Side-chain replacements in a minibinder against a bacterial FMN reductase-like protein

The target was a bacterial NADPH-dependent FMN reductase-like domain-containing protein.

Target sequence: MLKPRLLALSGSARRDSLNRKVLAVMARGAEAAGAEVRVVSLGDYPLPLYDGDLEDSQGLPDNAARLQQLFADHDGLLLASPEYNGFFTPLLKNALDWVSRPLPDGSGRPGTVHVRGKPAGITAASPGGLGGIRSLQHTRQYLANLGFLVVPEQMGVSQADKAFTDAGELRDEGVRKAVEGVGAAVARLAMAVRGD

Starting binder sequence: SELDEMVETLEQYLEYLELELEMVQTGFSDEAIAKFEAFLKKYNINAAIDYNPIEAILKEQIEITKAALERRRRERRRERQ

Predicted starting complex, target first:
């Protein structure tokens, strides 16, 4: 069996994002379970705010088509997003809303054909004591609505500004194993669900 | 074997989905939550879950509203005297 290929996204484009550090730990868990992980920054895919009138007049933006192709080329999603007011970020929402739009190939198929039935795993980090638990609920629902099979493993990293060593390791072994466990679960489900 | 692992992974994910569906259908009854928690423990699944996401919010809103009500009741009593 070829290794499952997982796309790894952060819900933040900030250079010093704590969620990028969490994403790296989750990716390591997926790699240990036999996956190949590609980390992509949404900051490399600038997109206008989704607008149906814009889509009608100008069609699908080139960067939306590029993101659609990334999902087409991968077997699952690893996602780490900060909590913004109890939700995931507007950057993430906008990017995946564009990804869901009809493909540019004239077929009329929605972009969700490239995500439906593929596993996803979610994590969050925040400086607060809740670790983004509220945002995980909404992220799970959003990804499920797009057609992802979201794994039950999920983890929030509380007090995230103090959670990492200088080397980028999670200080708490239990939290580290839980975050790695999300990645491993996605890798295993990706191997099991994918078809020809 | 690799096939055995894939089958076991799918069986576990199916069980997860069935338990989550039961929680939704029963309005997150204590029994359904207990079954789901037992499943998480059985498979050593780490999942941070808040089964009652609005409870703390409602408690705060009740306290705010109670305070406002007491202020207006006191004002009304003074005007009636």

All structures and effects on binding described here were computed from a model's assessment of the interface, and none was measured.

Trial 1. The binder's loop residue alanine 47, which grazed target Pro152 and Gln154, was changed to threonine. Predicted affinity was essentially unchanged, and the starting design remained the baseline. The threonine hydrogen-bonded to the backbone of target Pro152, perhaps merely exchanging a bond with water for one with protein.

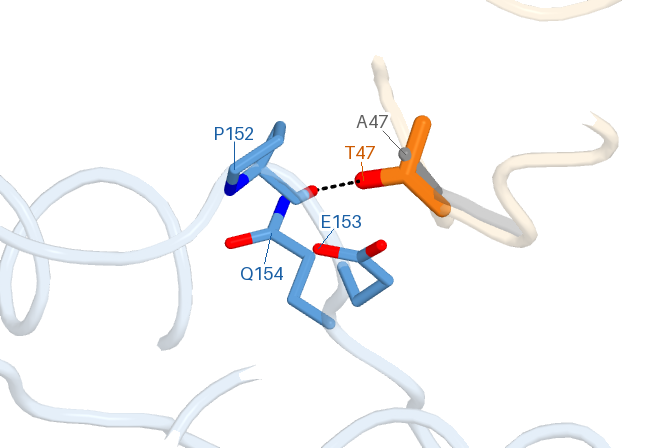
Alanine 47 to threonine, with the old side chain in gray, the new one in orange, and target Pro152, Glu153 and Gln154 in blue. The close-ups each come from a single predicted structure, whose polar contacts are dashed; the text follows the consensus of the predictions, so the two can differ.

Trial 2. In the same loop, isoleucine 49, in marginal contact with target Ile133 and Gln154, was changed to proline. Predicted affinity was much higher, and this design became the baseline. The binder shifted, setting the proline against target Arg140 and Pro152 and gaining contacts with target Val193 and Ala144, although a backbone hydrogen bond to target Gln154 was lost. Proline restricts the backbone and may have favored a better-fitting loop shape.

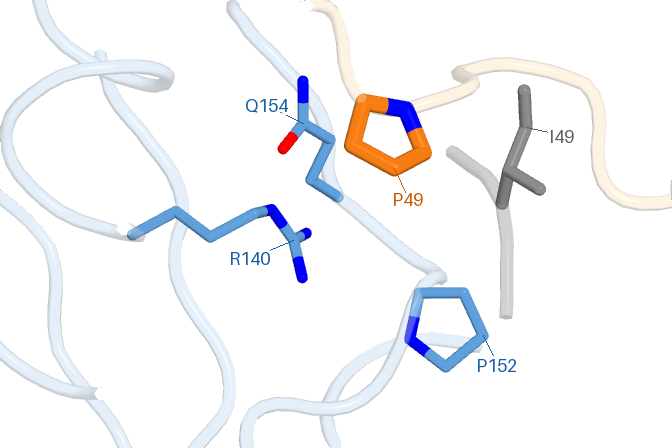
Isoleucine 49 to proline near target Arg140, Pro152 and Gln154, with the old binder superimposed on the new pose.

Trial 3. The replacements were threonine 9 to tyrosine, tyrosine 13 to histidine and tyrosine 51 to glutamine. In the binder's first helix, Thr9 had rested on target Arg188, Leu189 and Ala192, while Tyr13 lay against target Leu149, Val150, Pro152 and Leu189 and hydrogen-bonded to the Val150 backbone. Binder Tyr51 had covered target Gln137, Arg140 and Gln141. The variant was expected to be a much weaker binder and was dropped. It could not be placed reliably on the target, so its contacts offered no explanation.

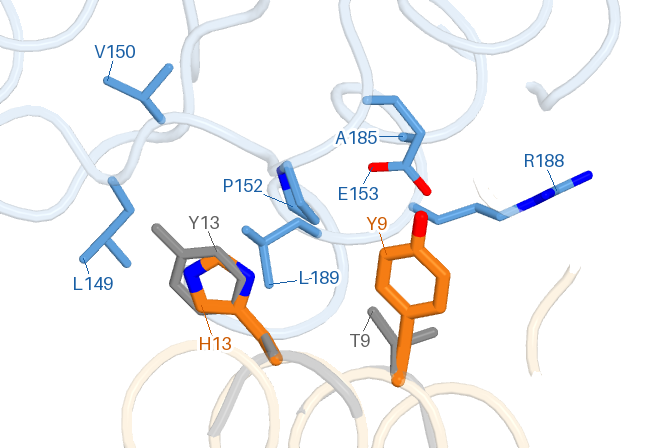
Tyrosine 13 to histidine and threonine 9 to tyrosine, with target residues including Val150, Pro152, Arg188 and Leu189.

Trial 4. Methionine 6 was changed to leucine, alanine 48 to serine and arginine 72 to serine. The methionine had touched target Met1, Met191 and Ala192, and the alanine had brushed target Gln154. The arginine had bonded to the target backbone at Met191, Ala192 and Arg194 and formed a salt bridge with Asp196. Predicted affinity was far lower, so the baseline stood. In a shifted pose, the leucine missed target Met1, binder Ser48 met target Ile133, and binder Ser72 had no stable partner. Losing the arginine's polar network was a plausible cause, though not an isolated one.

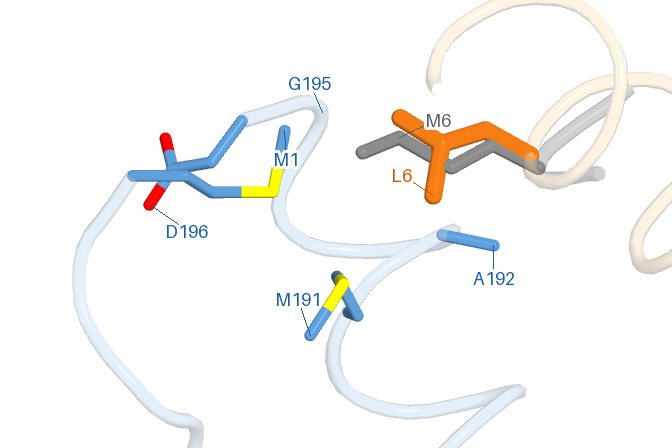
Methionine 6 to leucine, with target Met1, Met191, Ala192, Gly195 and Asp196.

Trial 5. Tyrosine 51, which lay across target Gln137, Arg140 and Gln141, was changed to arginine. This single replacement gave a much lower predicted affinity and was not kept. The arginine only skimmed target Gln137. The loss of aromatic packing probably mattered, and a positive charge may also have been unwelcome near target Arg140.

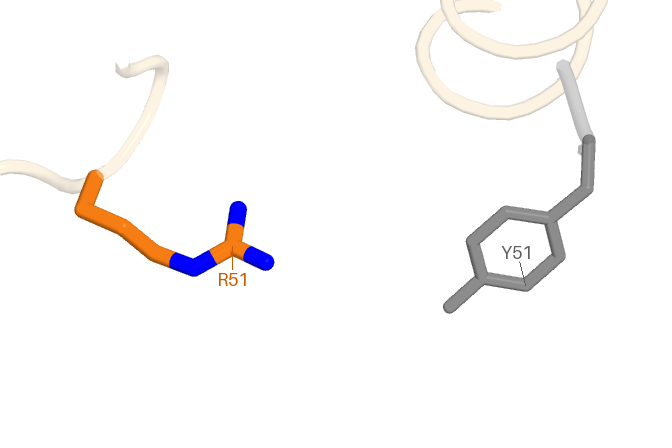
Tyrosine 51 to arginine, with the old binder superimposed on the new pose and no target residue near enough to draw.

Trial 6. Threonine 9 was changed to valine, isoleucine 64 to histidine and alanine 68 to tryptophan. The threonine had contacted target Arg188, Leu189 and Ala192; the other two, in the binder's third helix, had touched target Gly117 and Val193, respectively. A much weaker binder was expected, and the baseline was retained. Valine preserved the threonine's contacts, but the binder moved and neither ring found a lasting partner, suggesting that the bulkier residues fitted poorly.

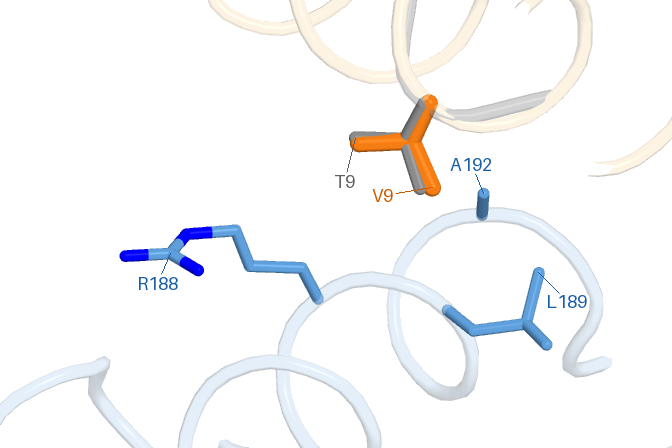
Threonine 9 to valine, with target Arg188, Leu189 and Ala192.

Trial 7. This trial combined alanine 47 to glycine, proline 49 to isoleucine and alanine 68 to lysine. On the target, the first had touched Gln154, the second Arg140 and Pro152, and the third Val193. Predicted affinity fell steeply, and the variant was set aside. The glycine made only glancing contacts, the isoleucine held target Arg140 but not Pro152, and the lysine was disengaged. Reversing the replacement from trial 2 probably contributed.

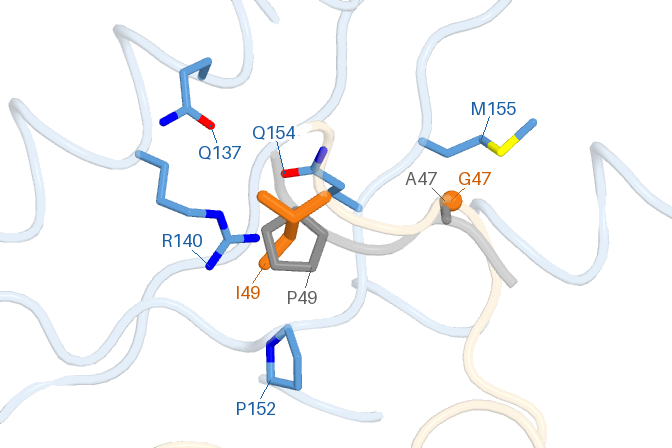
Proline 49 to isoleucine and alanine 47 to glycine, with target Gln137, Arg140, Pro152, Gln154 and Met155.

Trial 8. Isoleucine 57 of the binder's third helix, which sat on target Ala144 and Asn145, was changed to threonine. The result was expected to be a much stronger binder and became the baseline. Threonine kept only the Ala144 contact, but binder Asn46 gained hydrogen bonds to the backbone of target Gln154, and binder Asp50 met target Arg140. The smaller side chain may have let the loop settle more closely.

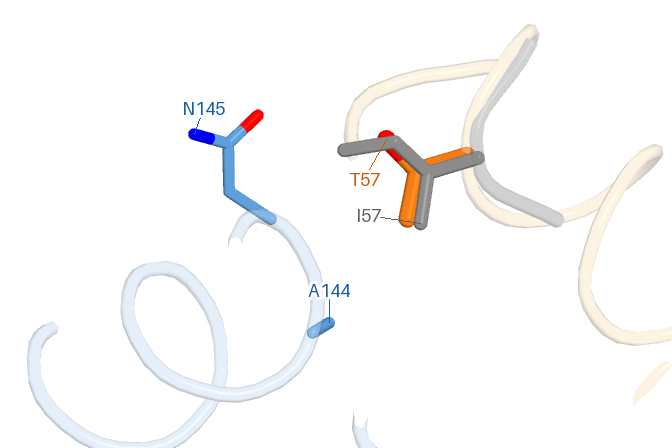
Isoleucine 57 to threonine, with target Ala144 and Asn145.

Trial 9. Asparagine 52 was changed to leucine, proline 53 to methionine and glutamine 61 to histidine. The asparagine's backbone had bonded to target Gln141, the proline had lacked a stable contact, and the glutamine had touched target Leu149 and bonded to the Phe148 backbone. Predicted affinity was higher, and all three entered the baseline. The leucine lay against target Gln137, His138 and Gln141, and the methionine against target Ala144. The histidine bonded to the backbone of target Ala144 while retaining Leu149. Broader packing along this target helix likely helped, though the individual contributions were unresolved.

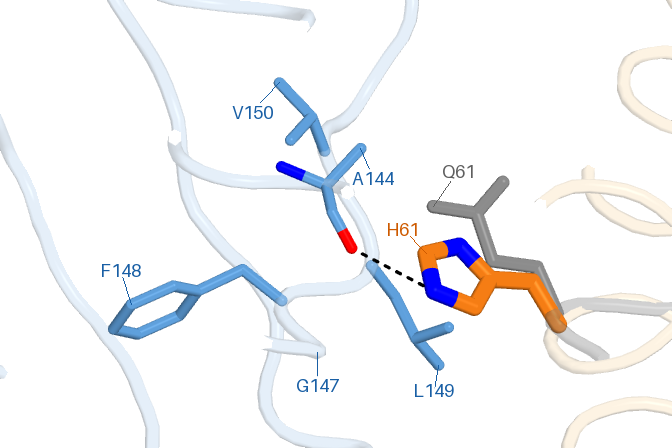
Glutamine 61 to histidine, with target Ala144, Gly147, Phe148, Leu149 and Val150.

Trial 10. The replacements were glutamate 2 to isoleucine, alanine 47 to tyrosine and leucine 52 to arginine. On the target, the glutamate had grazed Met1, the alanine had met Pro152, and the leucine had covered Gln137, His138 and Gln141. With predicted affinity far lower, the baseline was unchanged. The tyrosine reached target Arg140, but the pose moved and the new arginine held no stable contact. Lost leucine packing or crowding by the tyrosine could have been responsible.

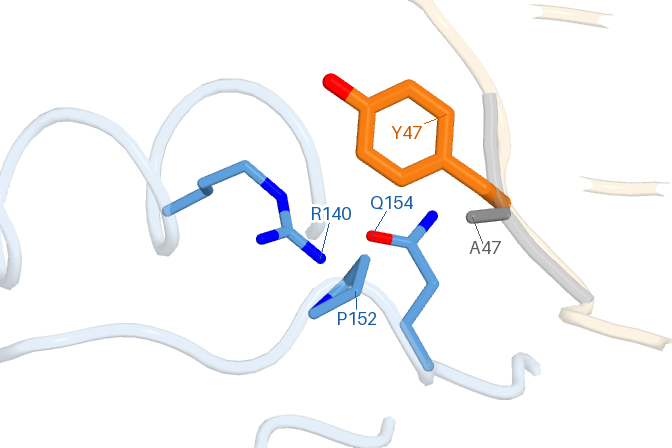
Alanine 47 to tyrosine, with target Arg140, Pro152 and Gln154.

Trial 11. Leucine 10 was changed to methionine, isoleucine 45 to arginine and glutamate 60 to lysine. The leucine had touched target Ala192 and Val193, the isoleucine had touched target Pro152 and Glu153, and the glutamate had paired with target Arg116. The variant was expected to bind about equally well and was not adopted. Methionine kept the leucine's contacts. A new salt bridge from the arginine to target Glu153 may have offset losing both the Arg116 pairing and the hydrogen bonds of binder Asn46.

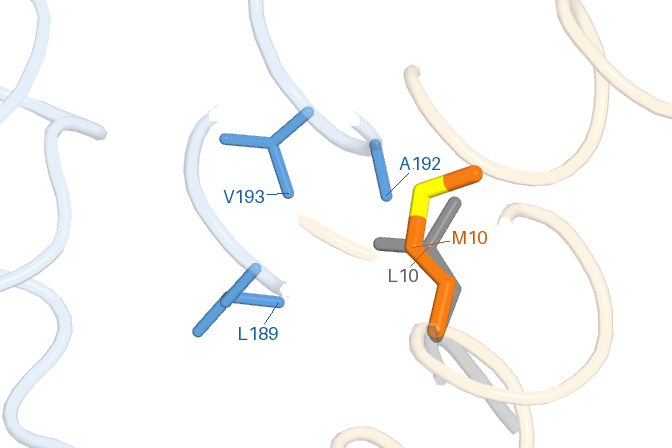
Leucine 10 to methionine, with target Leu189, Ala192 and Val193.

Trial 12. Threonine 9 to valine was combined with aspartate 50 to tyrosine and leucine 52 to glycine. Their target partners had been Arg188, Leu189 and Ala192 for the threonine, Arg140 for the aspartate, and Gln137, His138 and Gln141 for the leucine. Predicted affinity was much lower, and none was carried forward. Valine again kept the existing contacts, and the tyrosine added hydrogen bonds to target Arg140 and the Pro152 backbone. Glycine offered only a backbone bond to target Gln141, so lost packing and a looser loop may have outweighed those additions, though a cost from valine could not be excluded.

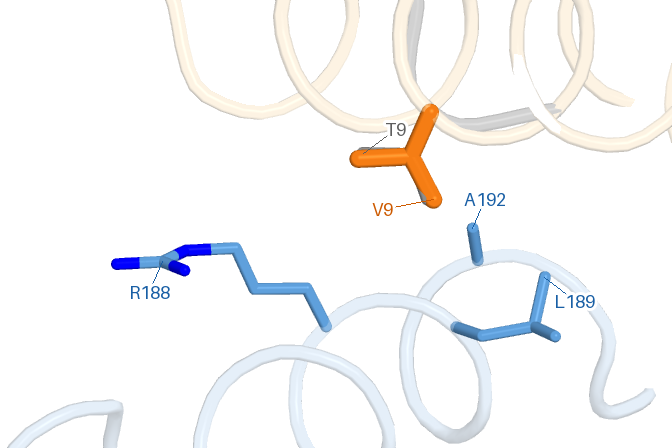
Threonine 9 to valine, beside target Arg188, Leu189 and Ala192.

Trial 13. Tyrosine 13 was changed to tryptophan, alanine 47 to phenylalanine and histidine 61 to tyrosine. The original tyrosine and histidine had bonded to the target backbone at Val150 and Ala144, respectively, and the alanine had touched target Pro152. This design was expected to be a far weaker binder and was discarded. Tryptophan kept the hydrophobic contacts without the hydrogen bond, phenylalanine stayed on target Pro152, and the new tyrosine bonded to the backbone of target Phe148. Binder Tyr16 also lost its bond to target Arg140. Together, the larger rings may have disturbed well-placed polar contacts.

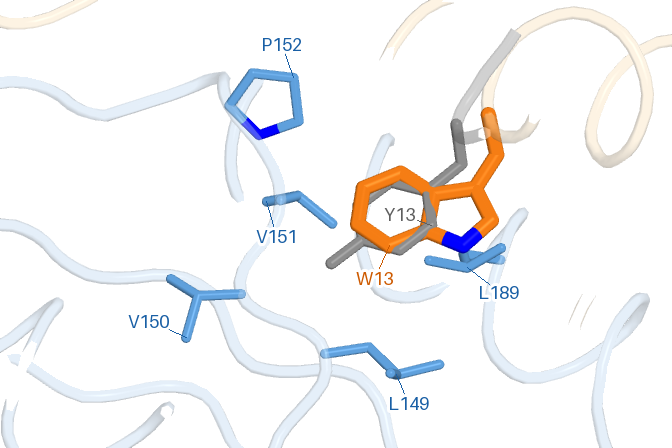
Tyrosine 13 to tryptophan, with target Leu149, Val150, Val151, Pro152 and Leu189.

Trial 14. Arginine 71, hydrogen-bonded to the target backbone at Val193 and Arg194, was changed to serine. Predicted affinity scarcely moved, and the baseline kept its arginine. Serine made no persistent contact, which suggested that these bonds near the target's chain end contributed little.

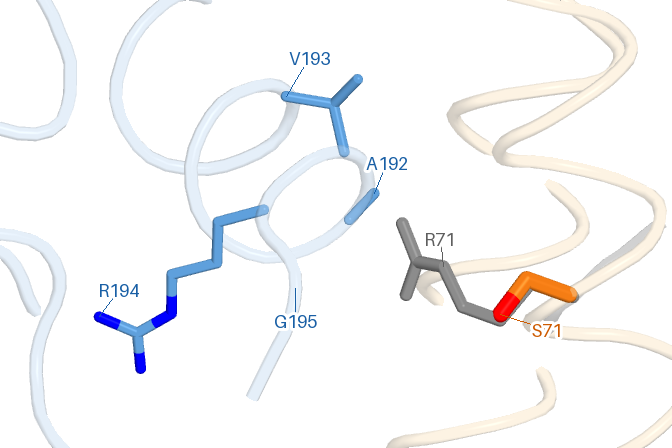
Arginine 71 to serine, with target Ala192, Val193, Arg194 and Gly195.

Trial 15. Alanine 47 was changed to glycine, aspartate 50 to asparagine and methionine 53 to tyrosine. They had rested on target Pro152, Arg140 and Ala144, respectively. A stronger binder was expected, and the variant became the baseline. Glycine made only faint contacts, while the asparagine bonded to the backbone of target Gln137, and the tyrosine bonded to target Arg140 while packing against it and Ala144. The backbones of binder Pro49 and Tyr51 also bonded to target Gln137. This polar network plausibly explained the gain, which could not be assigned to one replacement.

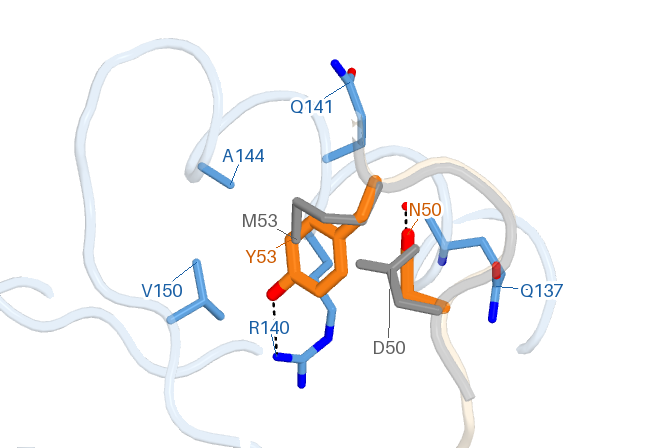
Methionine 53 to tyrosine and aspartate 50 to asparagine, with target Gln137, Arg140, Gln141, Ala144 and Val150.

The design from trial 15 was the best overall, with a confidently modelled interface and a predicted affinity far above that of the start. It carried the new residues Gly47, Pro49, Asn50, Leu52, Tyr53, Thr57 and His61.

Final binder sequence: SELDEMVETLEQYLEYLELELEMVQTGFSDEAIAKFEAFLKKYNINGAPNYLYIEATLKEHIEITKAALERRRRERRRERQ

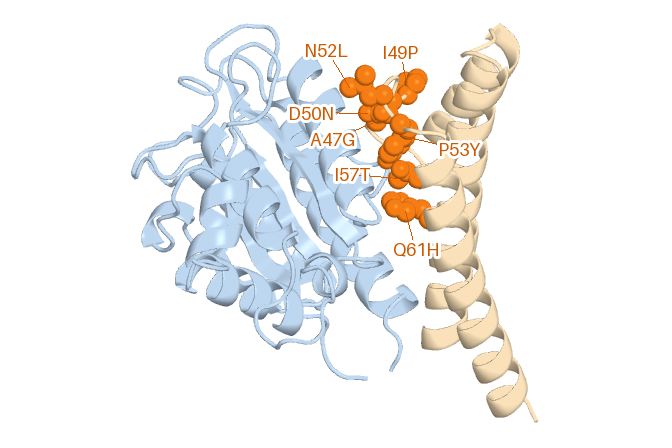
The final complex, with the target in pale blue, the binder in pale orange, and side chains that differ from the start as orange spheres.

The predictions favored a binder loop fitted closely to the target helix spanning Gln137 to Ala144. Single replacements gave the clearest support to three binder residues: a rigid proline at 49 and a small threonine at 57, each over isoleucine, and an aromatic tyrosine over arginine at 51. Grouped replacements supported a hydrophobic leucine at 52 and hydrogen-bonding side chains at 50, 53 and 61.

Elsewhere, the favored designs kept binder Met6, Thr9 and Leu10 packed around target Ala192, binder Tyr13 and Tyr16 bonded to target Val150 and Arg140, and binder Asn46 and Arg72 bonded to the target backbone. Binder Arg71 appeared dispensable. The predictions disfavored combinations that put large rings at binder positions 9, 47 or 68, replaced Tyr13, Ile64 or Arg72, or exchanged Leu52 for arginine or glycine, although none of these was tested alone.